User: Which surface of the flagellar FliJ protein from Ruthenibacterium does this nanobody cover?
Target: MKKFEFSLQKMQRYKQQILDKEKALLAALQNKRDRIQNQIAGLEAFLVEQSHELQARQAKGMSAAELAGHNFIVQNTRTRLEDLRLELLNAEKELEEQRKIVMQASQEVKSIDKLEEKQLEEYQLEASRAENEERMEMLTMTK
Starting nanobody: QVQLQESGGGLVQAGGSLRLSCAASGNILRLYGLGWYRQAPGKEREFVAAINTGGNTNYADSVKGRFTISRDNAKNTVYLQMNSLKPEDTAVYYCASADGLYWGQGTQVTVSS

Advisor: It covers a helical face that includes FliJ's Ala41, Glu44, Gln55, Arg78, Arg85 and Leu88. Numbering is sequential along each chain, without an antibody scheme. Every structure and outcome here is predicted, and none is measured.

User: The binder's Leu31, in CDR1, packs against FliJ's Arg85 and Leu88 and hydrogen-bonds to Arg85 through the backbone. How does L31I affect the favourability of binding?

Advisor: It is predicted to go down. The mutant has no reliable pose, and the contacts don't explain why so modest a change matters.

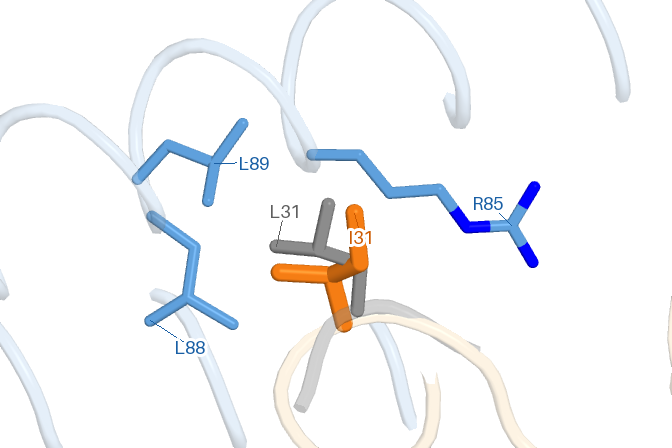
L31I near FliJ's Arg85, Leu88 and Leu89, with the old side chain gray, the new one orange and target residues blue. Throughout, dashed lines are the polar contacts of just the one model drawn; the text goes by what most predictions agree on, which may be fewer bonds.

User: Gly33 in CDR1 makes a backbone hydrogen bond to FliJ's Glu44, Ala98 in CDR3 packs on it, and Thr53 in CDR2 grazes Gln37 and Ile40. Quick check on G33S, T53E and A98D together: gain, loss or wash?

Advisor: A predicted loss, with no dependable pose. New acids near Glu44 may be repelled, though no single change can be blamed.

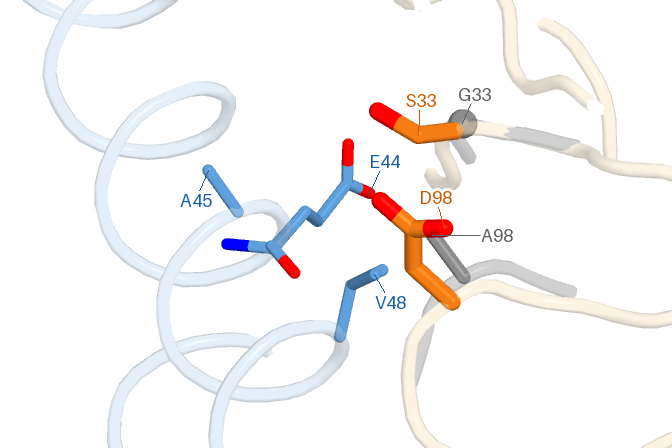
A98D and G33S laid onto the earlier pose, near FliJ's Glu44, Ala45 and Val48.

User: Tyr32 in CDR1 rests against FliJ's Arg85. Does Y32N strengthen or weaken the complex?

Advisor: It is predicted to weaken it, leaving the placement uncertain. Asparagine probably cannot replace the broad ring against the arginine.

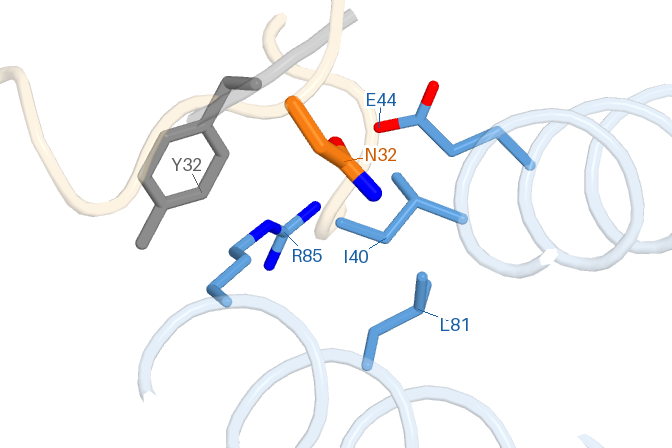
Y32N laid onto the earlier pose, near FliJ's Ile40, Glu44, Leu81 and Arg85.

User: Besides Tyr32's contact, Asp99 in CDR3 forms a salt bridge with FliJ's Arg85 and a backbone hydrogen bond to Arg78, which Leu101 packs against. Is my colleague right that Y32F, D99R and L101F together bind more poorly than the best design so far?

Advisor: Yes, according to the prediction, which finds no convincing pose. The charge reversal is a suspect, but the phenylalanines could contribute.

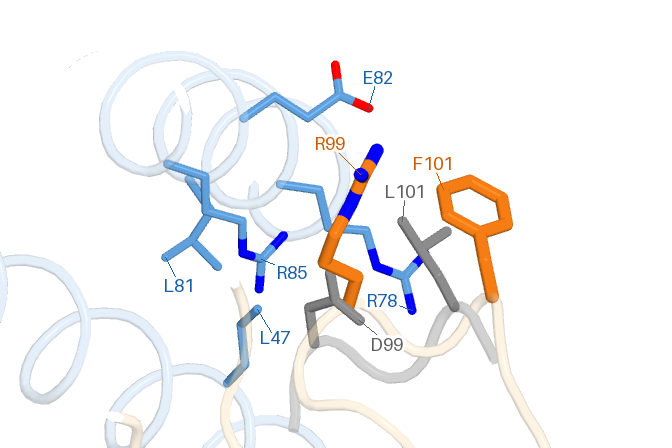
D99R and L101F laid onto the earlier pose, near FliJ's Arg78, Leu81 and Arg85.

User: Arg30 in CDR1 only brushes FliJ's Leu88, Leu89 and Glu92, while Leu31 sits on Arg85 and Leu88. How would you characterise the impact of R30S with L31I on the bound state?

Advisor: It is predicted to be destabilised, with no trustworthy pose. L31I does that alone, so this says little about serine.

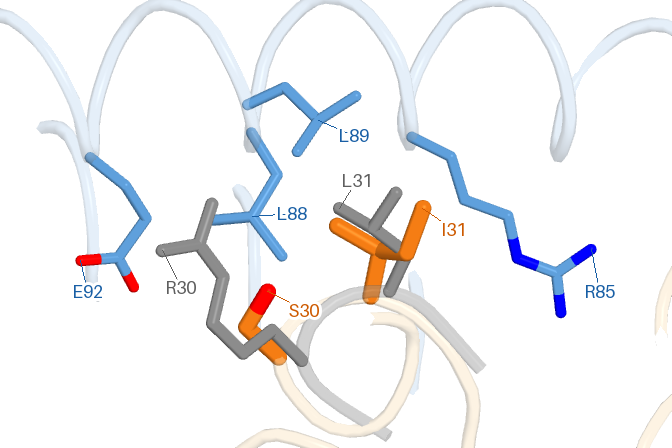
L31I and R30S near FliJ's Arg85, Leu88, Leu89 and Glu92.

User: The binder's Arg30 and Thr53 touch FliJ lightly, whereas Asp99 holds Arg78 and Arg85. Your verdict on R30Y, T53E and D99S: tighter, looser or the same?

Advisor: Looser, as modelled, and without a settled pose. Serine cannot keep the salt bridge, and Glu53 may sit badly near FliJ's Glu44, but these effects aren't separated.

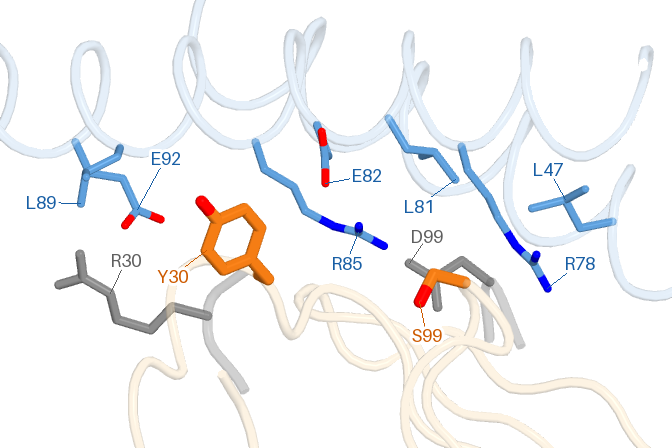
D99S and R30Y laid onto the earlier pose, near FliJ's Arg78, Arg85, Leu89 and Glu92.

User: How does D99R alone, replacing the partner of FliJ's Arg78 and Arg85, affect the favourability of binding?

Advisor: It is computed to go down, and no clear pose emerges. The likely reason is that a positive charge replaces an acid beside target arginines, turning attraction into repulsion.

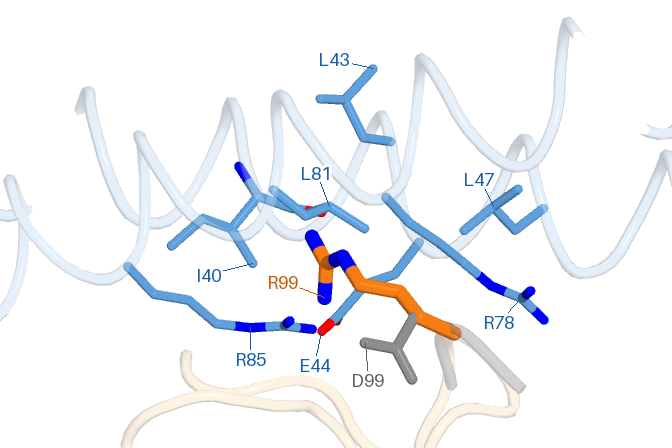
D99R laid onto the earlier pose, near FliJ's Glu44, Arg78, Leu81 and Arg85.

User: Gly54 in CDR2 just skims FliJ's Gln37. Is G54N a gain, a loss or a wash?

Advisor: A predicted gain, making this the best design so far. Asn54 packs against Gln37 and Ala41 and hydrogen-bonds to Asn38. The neighbouring Thr53 gains packing on Ile40 and a backbone hydrogen bond to Glu44. The amide seems to suit this polar patch and help seat the loop.

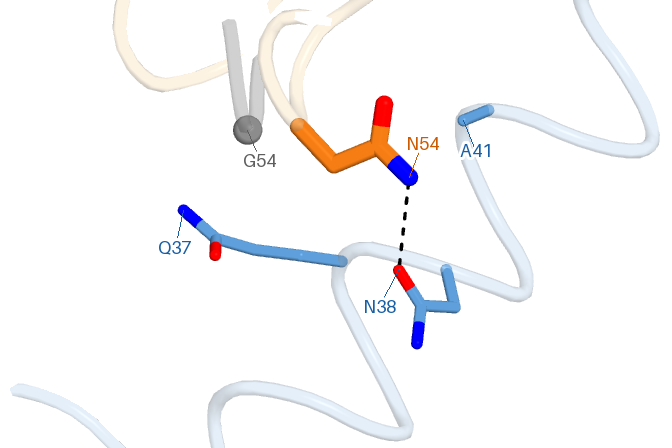
G54N near FliJ's Gln37, Asn38 and Ala41.

User: With Asn54 carried forward, does Y32R, replacing the ring against FliJ's Arg85, strengthen or weaken the complex?

Advisor: It is predicted to weaken it greatly, with no reliable pose. As with asparagine, losing the ring probably hurts, and positive charge beside Arg85 may add to the cost.

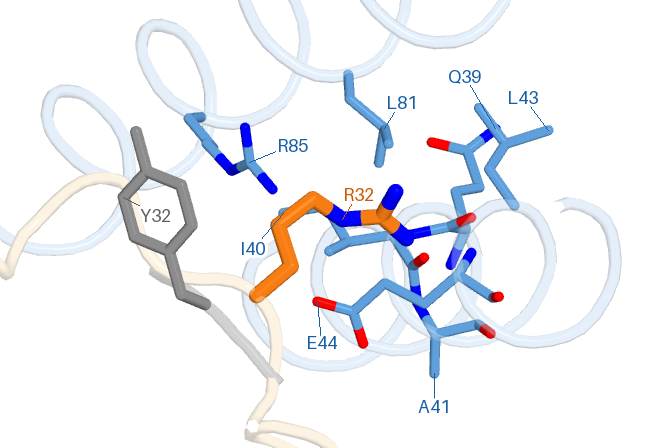
Y32R laid onto the earlier pose, near FliJ's Ile40, Glu44, Leu81 and Arg85.

User: Asn58 in CDR2 has no lasting target contact, and Leu101 leans on FliJ's Arg78. My colleague expects N58I with L101V to bind more poorly. Do you agree?

Advisor: No, it is predicted to bind more strongly and becomes the best design so far. Ile58 packs on FliJ's Ala45 and Val48, Val101 keeps the Arg78 contact, and the binder's Asn52 now also rests on Glu44. Covering that nonpolar patch is a plausible cause, though neither change is tested alone.

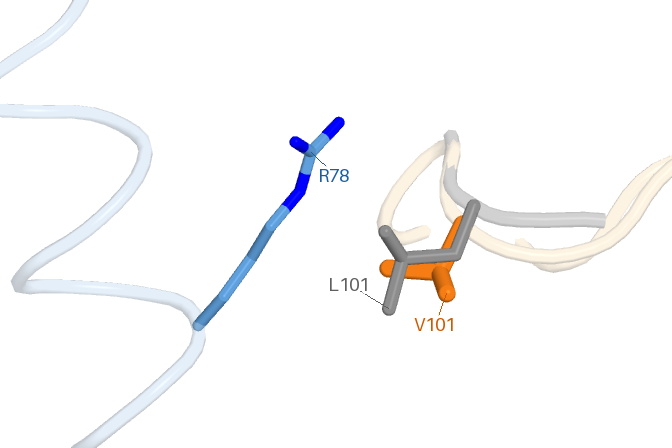
L101V beside FliJ's Arg78.

User: In this design, Leu31 keeps its backbone bond and packs on FliJ's Arg85, Leu88 and Leu89. What does L31E do to the bound state?

Advisor: It is predicted to be severely destabilised, with no dependable pose. A carboxylate is probably costly against these leucines, even with Arg85 nearby.

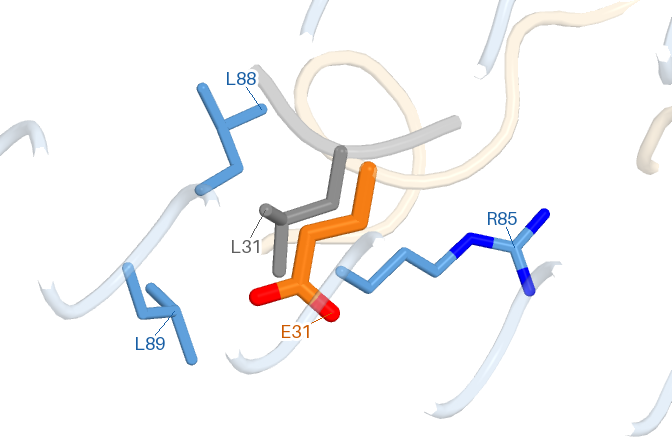
L31E laid onto the earlier pose, near FliJ's Arg85, Leu88 and Leu89.

User: Leu31 sits on that same patch, Asn52 in CDR2 on FliJ's Ala41 and Glu44, and Asp99 pairs with Arg85. Are L31F, N52F and D99N together tighter, looser or the same?

Advisor: Much looser, in the prediction. Phe31 keeps the backbone bond and the leucine contacts but stops packing on Arg85. Asn99 keeps the bond to Arg78 but loses the salt bridge. Phe52 additionally reaches Ala45 and Val48, while the binder's Ile58 loses Ala45 and Thr53 trades its Glu44 hydrogen bonds for one to Gln37's backbone. Both lost charge pairing and crowding in CDR2 could be responsible.

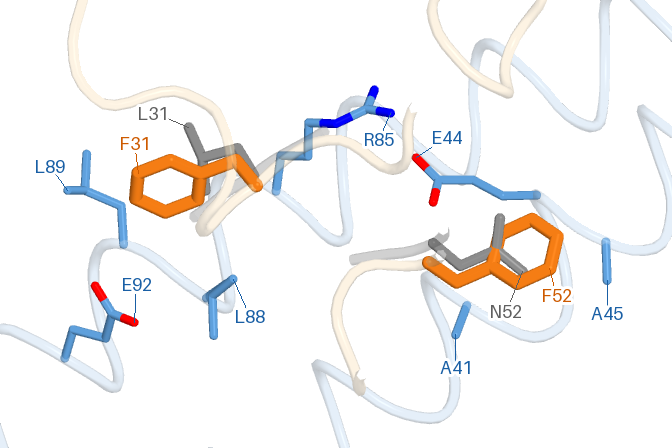
L31F and N52F near FliJ's Ala41, Glu44, Ala45, Arg85, Leu88 and Leu89.

User: Thr53 now packs on FliJ's Ile40 and hydrogen-bonds to Glu44 through both backbone and side chain. Ala98 touches Glu44, and Leu31 the Arg85 patch. How do L31I, T53R and A98G affect the favourability of binding?

Advisor: It is predicted to fall sharply, with no convincing pose. Threonine's hydroxyl and alanine's methyl both disappear, but L31I is already unfavourable alone, so the cause is unresolved.

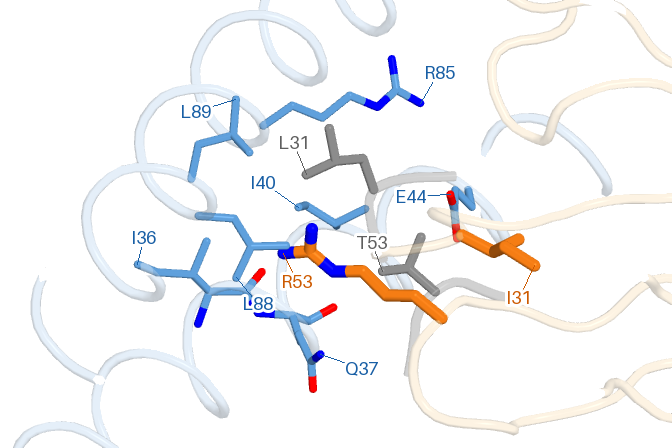
T53R and L31I laid onto the earlier pose, near FliJ's Ile40, Glu44, Arg85 and Leu88.

User: Arg30 now forms a salt bridge with FliJ's Glu92, and Val101 packs on Arg78. Is R30S with V101L a gain, a loss or a wash?

Advisor: A predicted wash, so the best design so far stays. Ser30 only grazes Leu88, and Leu101 still packs on Arg78. The salt bridge appears dispensable, unless the changes offset each other.

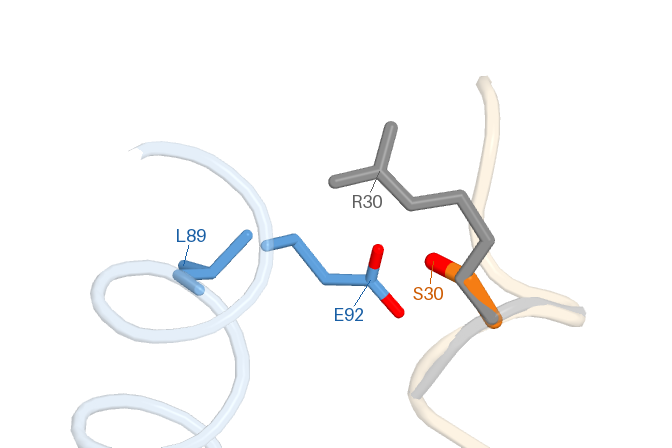
R30S near FliJ's Leu89 and Glu92.

User: Leu31 packs on FliJ's Arg85, Leu88 and Leu89, Asn52 on Ala41 and Glu44, and Gly100 in CDR3 brushes Arg78. Do L31V, N52V and G100A strengthen or weaken the complex?

Advisor: They are predicted to strengthen it, and all are carried forward. Each new residue keeps its predecessor's contacts, so those don't explain the gain, and no change can take sole credit. Valine branches near the backbone as isoleucine does, so branching alone is unlikely to explain L31I.

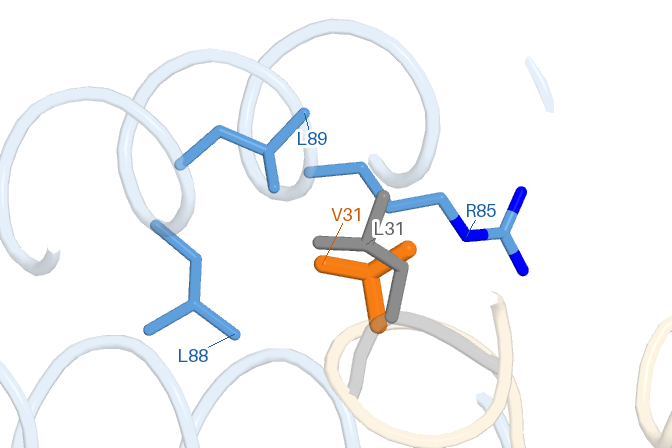
L31V near FliJ's Arg85, Leu88 and Leu89.

User: Tyr32 still rests on FliJ's Arg85, and Thr53 holds Ile40 and Glu44. Is my colleague right that Y32T with T53D binds more poorly?

Advisor: Yes, predicted binding is far poorer, with no trustworthy pose. The ring is lost and an acid lands near Glu44, and either could be responsible.

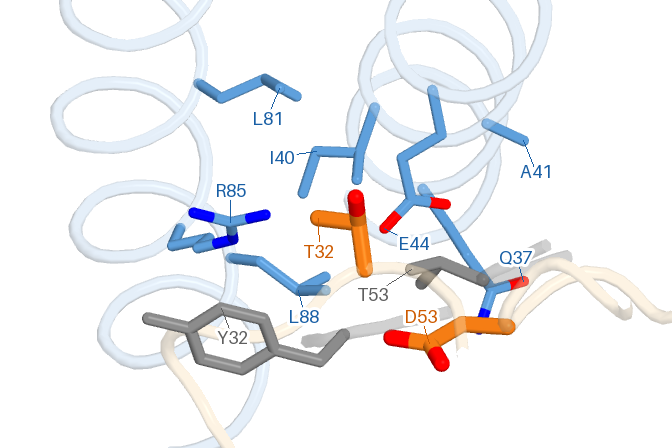
T53D and Y32T laid onto the earlier pose, near FliJ's Ile40, Glu44, Leu81 and Arg85.

User: Which design is best overall?

Advisor: The one carrying L31V, N52V, G54N, N58I, G100A and L101V. Its interface is confidently modelled, and its predicted binding is far better than the starting nanobody's.
Final nanobody: QVQLQESGGGLVQAGGSLRLSCAASGNILRVYGLGWYRQAPGKEREFVAAIVTNGNTIYADSVKGRFTISRDNAKNTVYLQMNSLKPEDTAVYYCASADAVYWGQGTQVTVSS

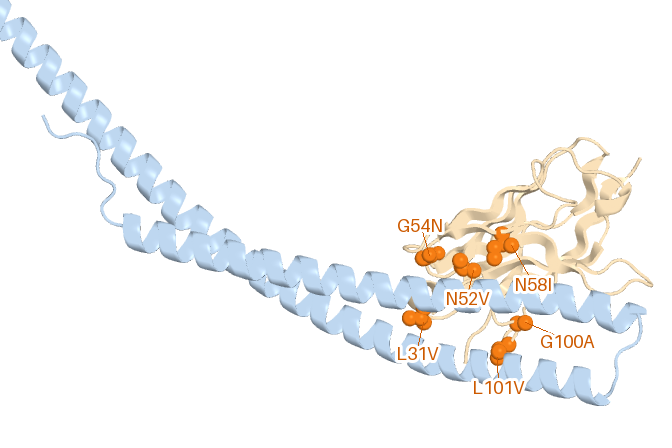
The final complex, with FliJ pale blue, the binder pale orange and side chains that differ from the start as orange spheres.

User: What does this target want from a binder?

Advisor: Around FliJ's Arg78 and Arg85, the predictions favor the binder's acidic Asp99 and aromatic Tyr32, with valine or leucine at 101. Binder position 31 suits valine or leucine against the target's Leu88 and Leu89.

Around FliJ's Glu44, they favor keeping the binder's small Gly33 and Ala98 and hydrogen-bonding Thr53, with a compact residue at 52, although these are only tested in combinations. Asn54 supplies an amide for the target's Asn38, and Ile58 a nonpolar side chain for Ala45 and Val48. The framework also takes part, with Phe47 on FliJ's Val48 and His52 and a backbone bond from Arg45 to Gln55.

The predictions argue against arginine at binder positions 32 and 99, asparagine at 32, and glutamate or isoleucine at 31. Less certainly, they disfavor acids near FliJ's Glu44 and a bulky ring at binder position 52.